The starting design was a 63-residue minibinder directed at a GCN5-related N-acetyltransferase from Eubacteriales.

Target sequence: MYHIEQFEKKMQSQVTEFYEKCLPESGRLFDPEGVHKALTEIEKNYDFFLCLFDGSIIIGTIAVNRLDEKKCELRSVYLLKEYHGKGLGTKMMKEAICYAKACGFHEMYLDTISSTSQRAIRMYQSYGFINTEKYKNTIRSDIFMKLILKE

Starting binder: GKSAEELREERAEELRIEIKKLKSEITWGKVQNKGNLSGANQAEVAAKLKRIAELKAQLAPLQ

Structure prediction before any mutation:
Amino acid sequence: MYHIEQFEKKMQSQVTEFYEKCLPESGRLFDPEGVHKALTEIEKNYDFFLCLFDGSIIIGTIAVNRLDEKKCELRSVYLLKEYHGKGLGTKMMKEAICYAKACGFHEMYLDTISSTSQRAIRMYQSYGFINTEKYKNTIRSDIFMKLILKE
Amino acid sequence: GKSAEELREERAEELRIEIKKLKSEITWGKVQNKGNLSGANQAEVAAKLKRIAELKAQLAPLQ
Repeated sequence: MYHIEQFEKKMQSQVTEFYEKCLPESGRLFDPEGVHKALTEIEKNYDFFLCLFDGSIIIGTIAVNRLDEKKCELRSVYLLKEYHGKGLGTKMMKEAICYAKACGFHEMYLDTISSTSQRAIRMYQSYGFINTEKYKNTIRSDIFMKLILKE
Repeated sequence: GKSAEELREERAEELRIEIKKLKSEITWGKVQNKGNLSGANQAEVAAKLKRIAELKAQLAPLQ
């Protein structure tokens, strides 16, 4: 049975195990001392963080952080590869967008890497994300997108 | 040991994290109920708003 819950501190070790499994599926390693350091203290580093469960096992994540009063950022969108093609990414995305609208945000941003994220980019485009200017300093990302949020 | 300033900033950060958590719980509850809160859910929201006010009062002198 699939369900979505907001992150709680007790889930920290389960989320770590999830990333150790999920990131290699795209050819990366979980780097908790470097590029993934924020994910080691989710309660501190994320404003809103959801976990997608299959029973007791975390199979996906999605997060929303505030950029300013009217702008938010979608972060940490991951889903285990074996669960692709079942509408579960859509389920997580819908909840994140609904949350952002409920907060009163006008725009949702994201950044990603074109060479490794083509499936995710097509998914974002299907929700109405469009290309936009670089909105933050980053070394790794080359694609920046935004979604206009409407209540 | 930690300095007095480090302890003060750690406490302020703990309060900020708890306030943020309570706010996100209130908003997520609205999303999960499609904005239609029952009487029990309204009481939970009111309790969290009261707790947020208490935490903000503790945070103000530390900033």

The binder met the target through its first helix. At one end of the contact, binder I17 packed against target E43 and K44, and K21 formed a salt bridge with target E43. Binder K20 lay against target D47, pairing with its charge, and hydrogen-bonded to the backbone of target K44. Midway, binder S24 hydrogen-bonded to target Q6. Farther along, binder W28 rested on target strand residues I4, F48 and L50 and helical E95, while binder T27 covered target Y99 and A102, and V31 met target C98 and Y99.

All structures and outcomes here were computed, and none was measured in a laboratory. Every change was made in the binder, and each variant was built on and compared with the incumbent, the best design up to that point.

## Variant 1: E9A

E9, early in the first helix, had no lasting contact with the target. The variant scored above the starting design and became the incumbent. A9 made no contact either, so any benefit was probably indirect, perhaps reflecting alanine's preference for helices.

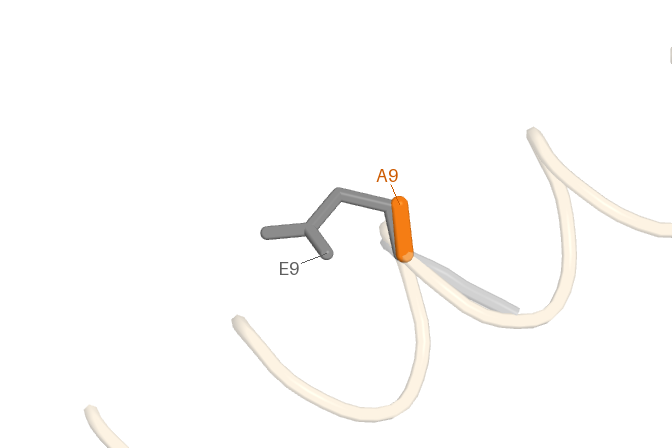
E9A, with no target residue near enough to draw; close-ups show old side chains in gray, new ones in orange and target residues in blue. The close-ups each come from a single predicted structure, whose polar contacts are dashed; a bond that most other predictions lack is treated as absent in the text.

## Variant 2: W28Y

In the incumbent, W28 spread its indole over target I4, F48, L50, E95 and Y99. With tyrosine there, computed binding went down sharply. No reliable pose emerged. The smaller, more polar ring may have covered this largely hydrophobic patch less well, at least in this sequence context.

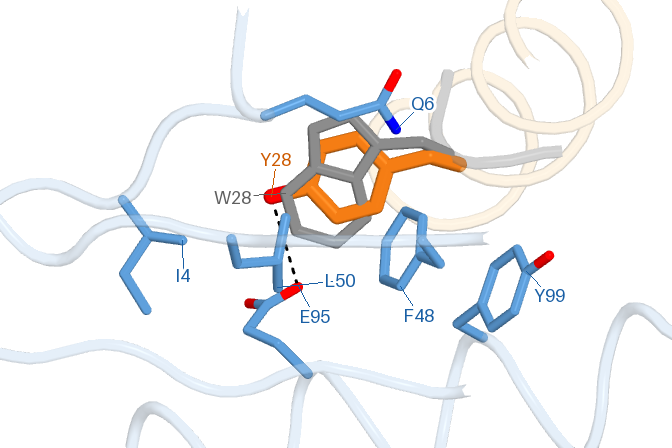
W28Y beside target I4, Q6, F48, L50, E95 and Y99.

## Variant 3: W28Y+K30Y+A53V

The same replacement of the indole was joined by changes at K30 and second-helix A53, neither in steady contact with the target. The variant scored far below the incumbent. Its placement was uncertain, and since W28Y alone had done likewise, the added changes evidently offered no rescue.

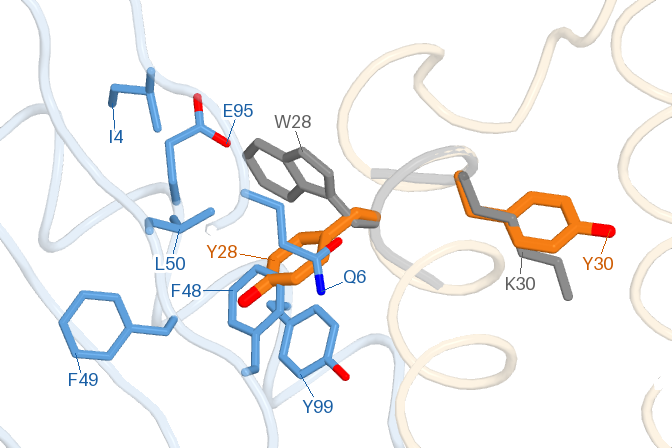
W28Y and K30Y, with target I4, F48, L50, E95 and Y99 among the residues drawn.

## Variant 4: K20N+T27F+V31L

K20 had engaged target D47 and the K44 backbone, T27 had covered target Y99 and A102, and V31 had touched target C98. The predicted effect was strongly negative. No dependable binding mode remained. Asparagine cannot form a salt bridge, and the larger side chains may have crowded the target helix, but these causes could not be separated.

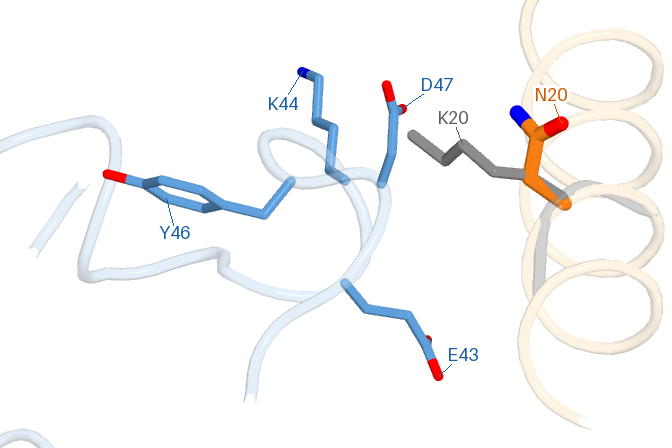
K20N near target E43, K44, Y46 and D47.

## Variant 5: T27V+A57V+Q58E

T27 lay on target Y99 and A102, whereas A57 and Q58, in the second helix, made no regular contact. Computed binding was essentially unchanged, and the incumbent stayed. V27 kept both neighbors and reached target C103, while binder S24 gained packing against target Y99. A methyl in place of threonine's hydroxyl suited this nonpolar surface, but the variant showed no net gain.

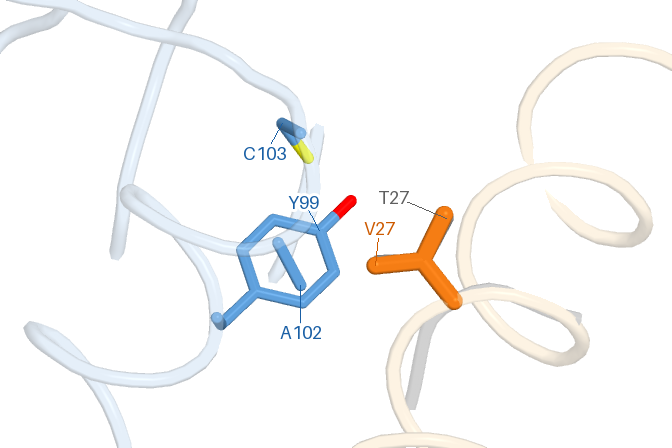
T27V against target Y99, A102 and C103.

## Variant 6: E13Q+K21P+Q32L

E13 only grazed target K44, K21 paired with target E43, and Q32 had no stable partner. The modelled interface deteriorated badly. The binder could no longer be placed with confidence. Proline was the likeliest culprit, since it removes the charge and interrupts helical hydrogen bonding, though it was not tested alone.

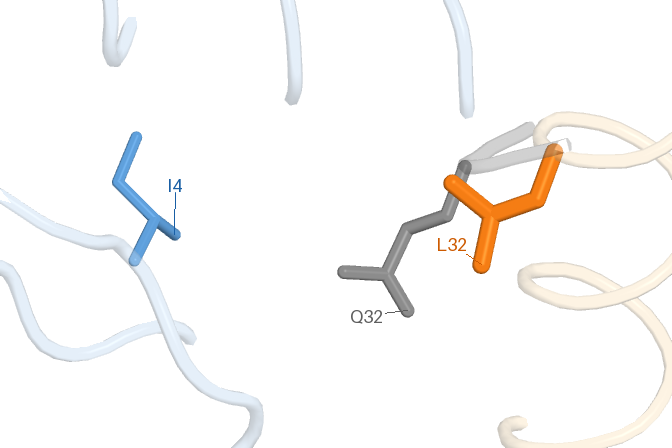
Q32L near target I4.

## Variant 7: T27V+W28Y+K50A

T27 and W28 together covered the target surface around F48, Y99 and A102; second-helix K50 had no consistent contact. The combination was predicted to destabilize the complex severely. It yielded no trustworthy pose, resembling W28Y alone and suggesting that its companions did not compensate.

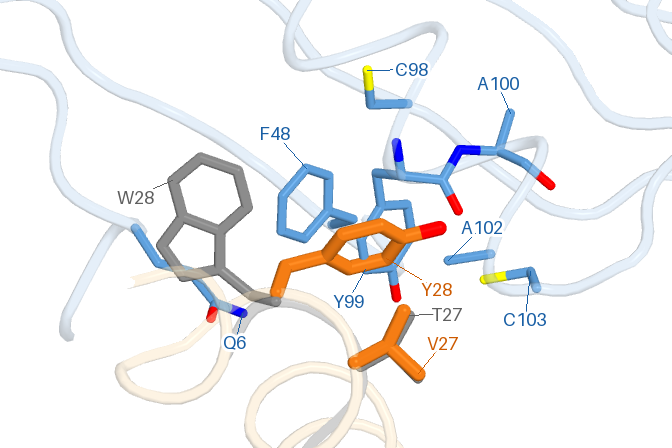
W28Y and T27V, with target Q6, F48, C98, Y99, A102 and C103 among the residues drawn.

## Variant 8: W28R

This change replaced the indole lying across target I4, F48, L50, E95 and Y99 with a flexible, charged side chain. Computed binding fell steeply. No convincing arrangement was found. Arginine could in principle pair with target E95, but was probably a poor substitute for an aromatic ring against the hydrophobic residues.

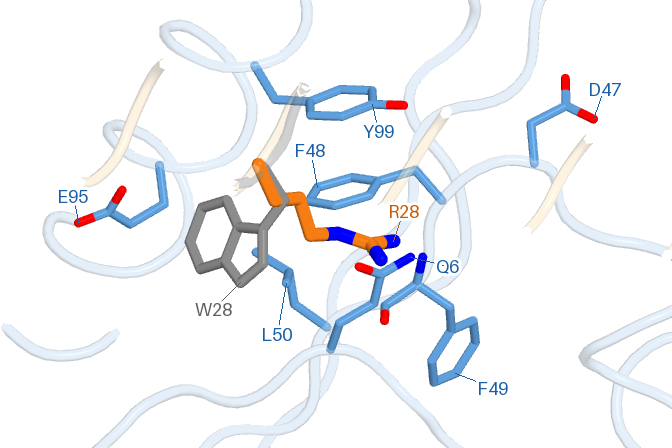
W28R amid target residues including Q6, F48, L50, E95 and Y99.

## Variant 9: I17F

I17 had packed against target E43 and K44, whose side chains offer hydrocarbon stems beneath their charges. The phenylalanine variant scored far below the incumbent. Its pose was unresolved, possibly because a large, rigid ring fitted those stems less well than a compact, branched side chain.

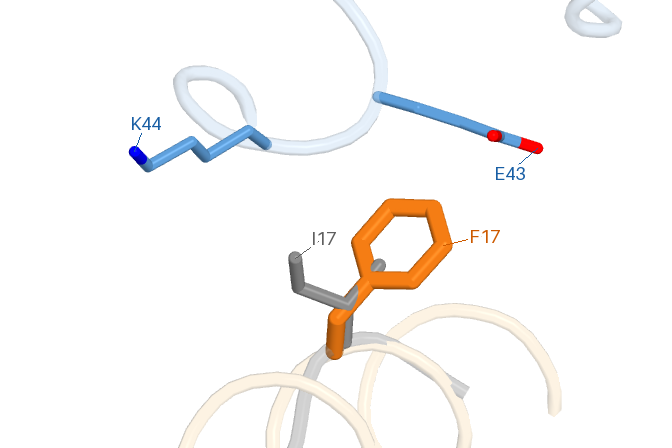
I17F beside target E43 and K44.

## Variant 10: K20R+S24M+V31S

K20 had held target D47 and the K44 backbone, S24 had hydrogen-bonded to target Q6, and V31 had rested on target C98. The modelled interface deteriorated greatly, leaving no credible pose. Arginine preserved the charge, but methionine exchanged a small hydrogen-bonding group for bulk, and serine gave up nonpolar surface. Any of the three could have contributed.

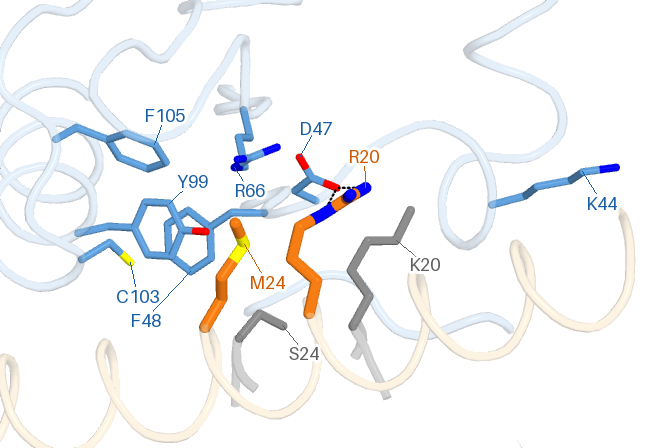
K20R and S24M, with target K44, D47, F48, Y99 and C103 among the residues drawn.

## Variant 11: K21E

K21 had formed the salt bridge to target E43. Reversing its charge had a large negative predicted effect. The binder lost its well-defined placement, most plausibly because an attractive pair had become two neighboring carboxylates.

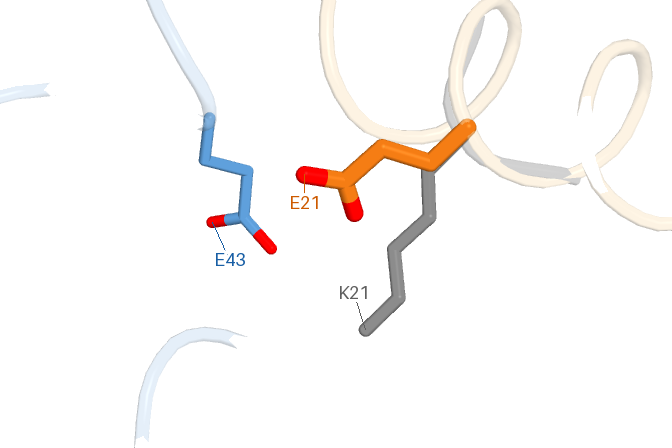
K21E opposite target E43.

## Variant 12: E25Q+W28Y+L49E

E25 brushed target Q6, W28 covered target I4, F48, L50, E95 and Y99, and second-helix L49 had no persistent contact. The modelled interface improved, and all three changes passed into a new incumbent.

Y28 lost target I4 but retained the other contacts, added packing on target Q6 and hydrogen-bonded to target E95. Q25 still only brushed target Q6, E49 remained uninvolved, and binder S24 now packed on target Y99. Tyrosine could thus serve both the hydrophobic patch and its acidic edge. Given its earlier results, it apparently needed E25Q, L49E or both, for reasons the contacts did not reveal.

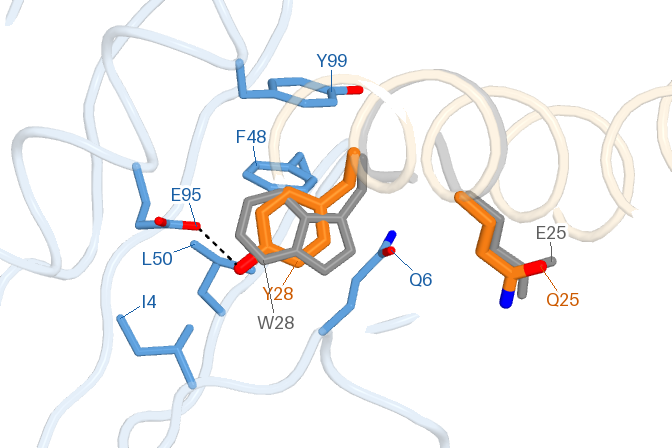
W28Y and E25Q with target I4, Q6, F48, L50, E95 and Y99.

## Variant 13: T27V

T27, still against target Y99 and A102, was now changed alone. The variant scored about level with the incumbent and was not retained. Valine again added target C103, suggesting that these similarly shaped residues were nearly interchangeable despite the extra contact.

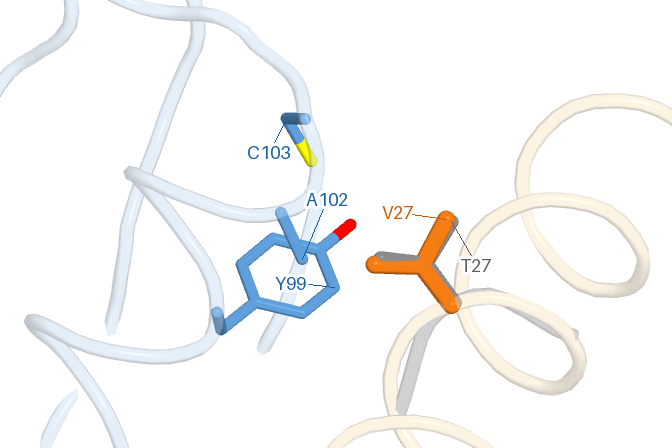
T27V facing target Y99, A102 and C103.

## Variant 14: T27V+N41Q+K56E

The change at T27, over target Y99 and A102, was combined with changes at N41 and K56, second-helix residues without steady target contacts. Computed binding went up, and this variant became the incumbent. V27 reached target C103 as before, while Q41 and E56 stayed out of the interface. Since T27V alone had been neutral, the gain presumably involved one or both second-helix changes, though no contact accounted for it.

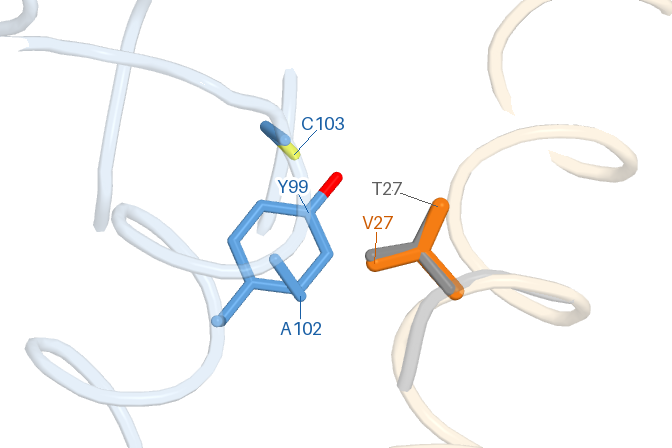
T27V alongside target Y99, A102 and C103.

## Variant 15: V27A

V27 had packed on target Y99, A102 and C103. Shortening it was predicted to destabilize the complex, and the incumbent stood. A27 touched only target Y99, which also lost its contact with binder Y28 and gained one with binder V31. Alanine was probably too small to fill the space that valine or threonine occupied.

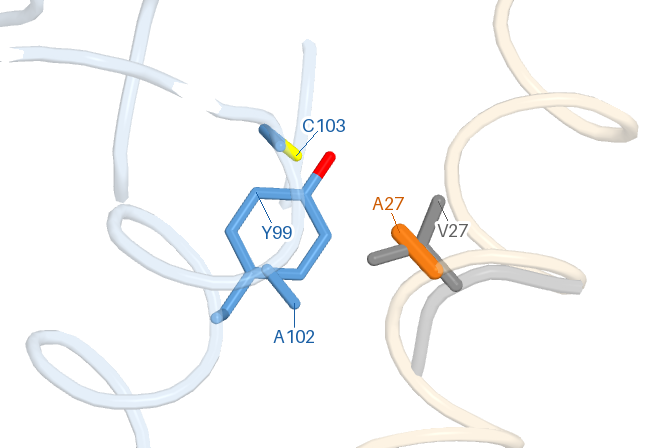
V27A near target Y99, A102 and C103.

## Variant 16: K20E+V27Y+Y28V

K20 had bound target D47 and the K44 backbone, and V27 had covered target Y99, A102 and C103. Y28 had lain on target Q6, F48, L50 and Y99 while bonding to target E95. The variant scored far below the incumbent and had no secure pose. Likely liabilities were an acid facing target D47, excess bulk at binder position 27 and the missing ring at 28, although none was isolated.

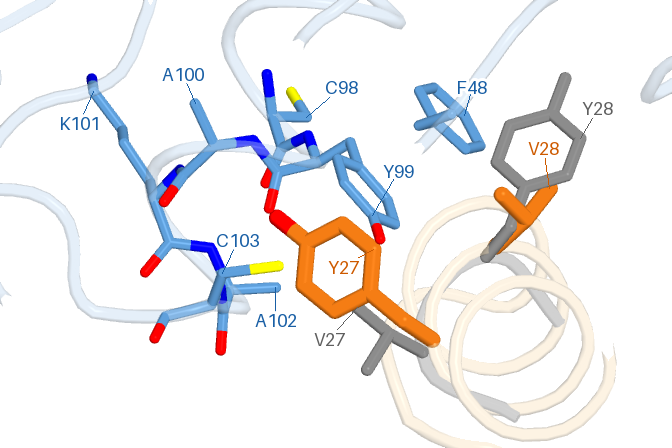
Y28V and V27Y, with target F48, C98, Y99, A102 and C103 among the residues drawn.

## The final design and its target

Variant 14 was the best overall, carrying E9A+E25Q+T27V+W28Y+N41Q+L49E+K56E. It scored far above the starting design, with a confidently predicted interface.

Final binder: GKSAEELRAERAEELRIEIKKLKSQIVYGKVQNKGNLSGAQQAEVAAKEKRIAELEAQLAPLQ

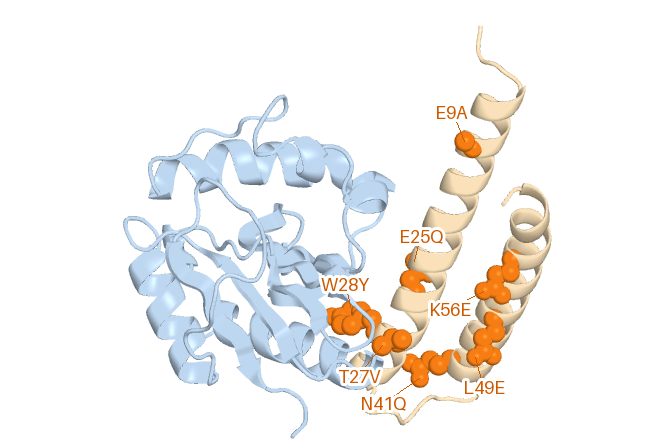
The final complex, with the target pale blue, the binder pale orange and side chains differing from the start as orange spheres.

The predictions favored a helix with charge pairing at one end and closely fitted packing at the other. On the polar side, that meant binder I17 against target E43 and K44, K20 at target D47, K21 at target E43, and a small S24 bonding to target Q6. The preferences at 17 and 21 rested on single changes, those at 20 and 24 only on combinations.

On the nonpolar side, they favored valine or threonine at binder position 27, against target Y99 and A102, and retained V31 on target C98. Position 28 called for an aromatic ring over target F48, L50 and Y99: tryptophan, or tyrosine bonding to target E95, the latter succeeding only alongside E25Q+L49E. Changes outside the interface also mattered, in ways the contacts left unexplained.

The predictions argued against phenylalanine at binder position 17, an acid at 21, alanine at 27 and arginine at 28. With less certainty, they also disfavored proline within the binding helix, loss of the positive charge at 20 and large rings at 27.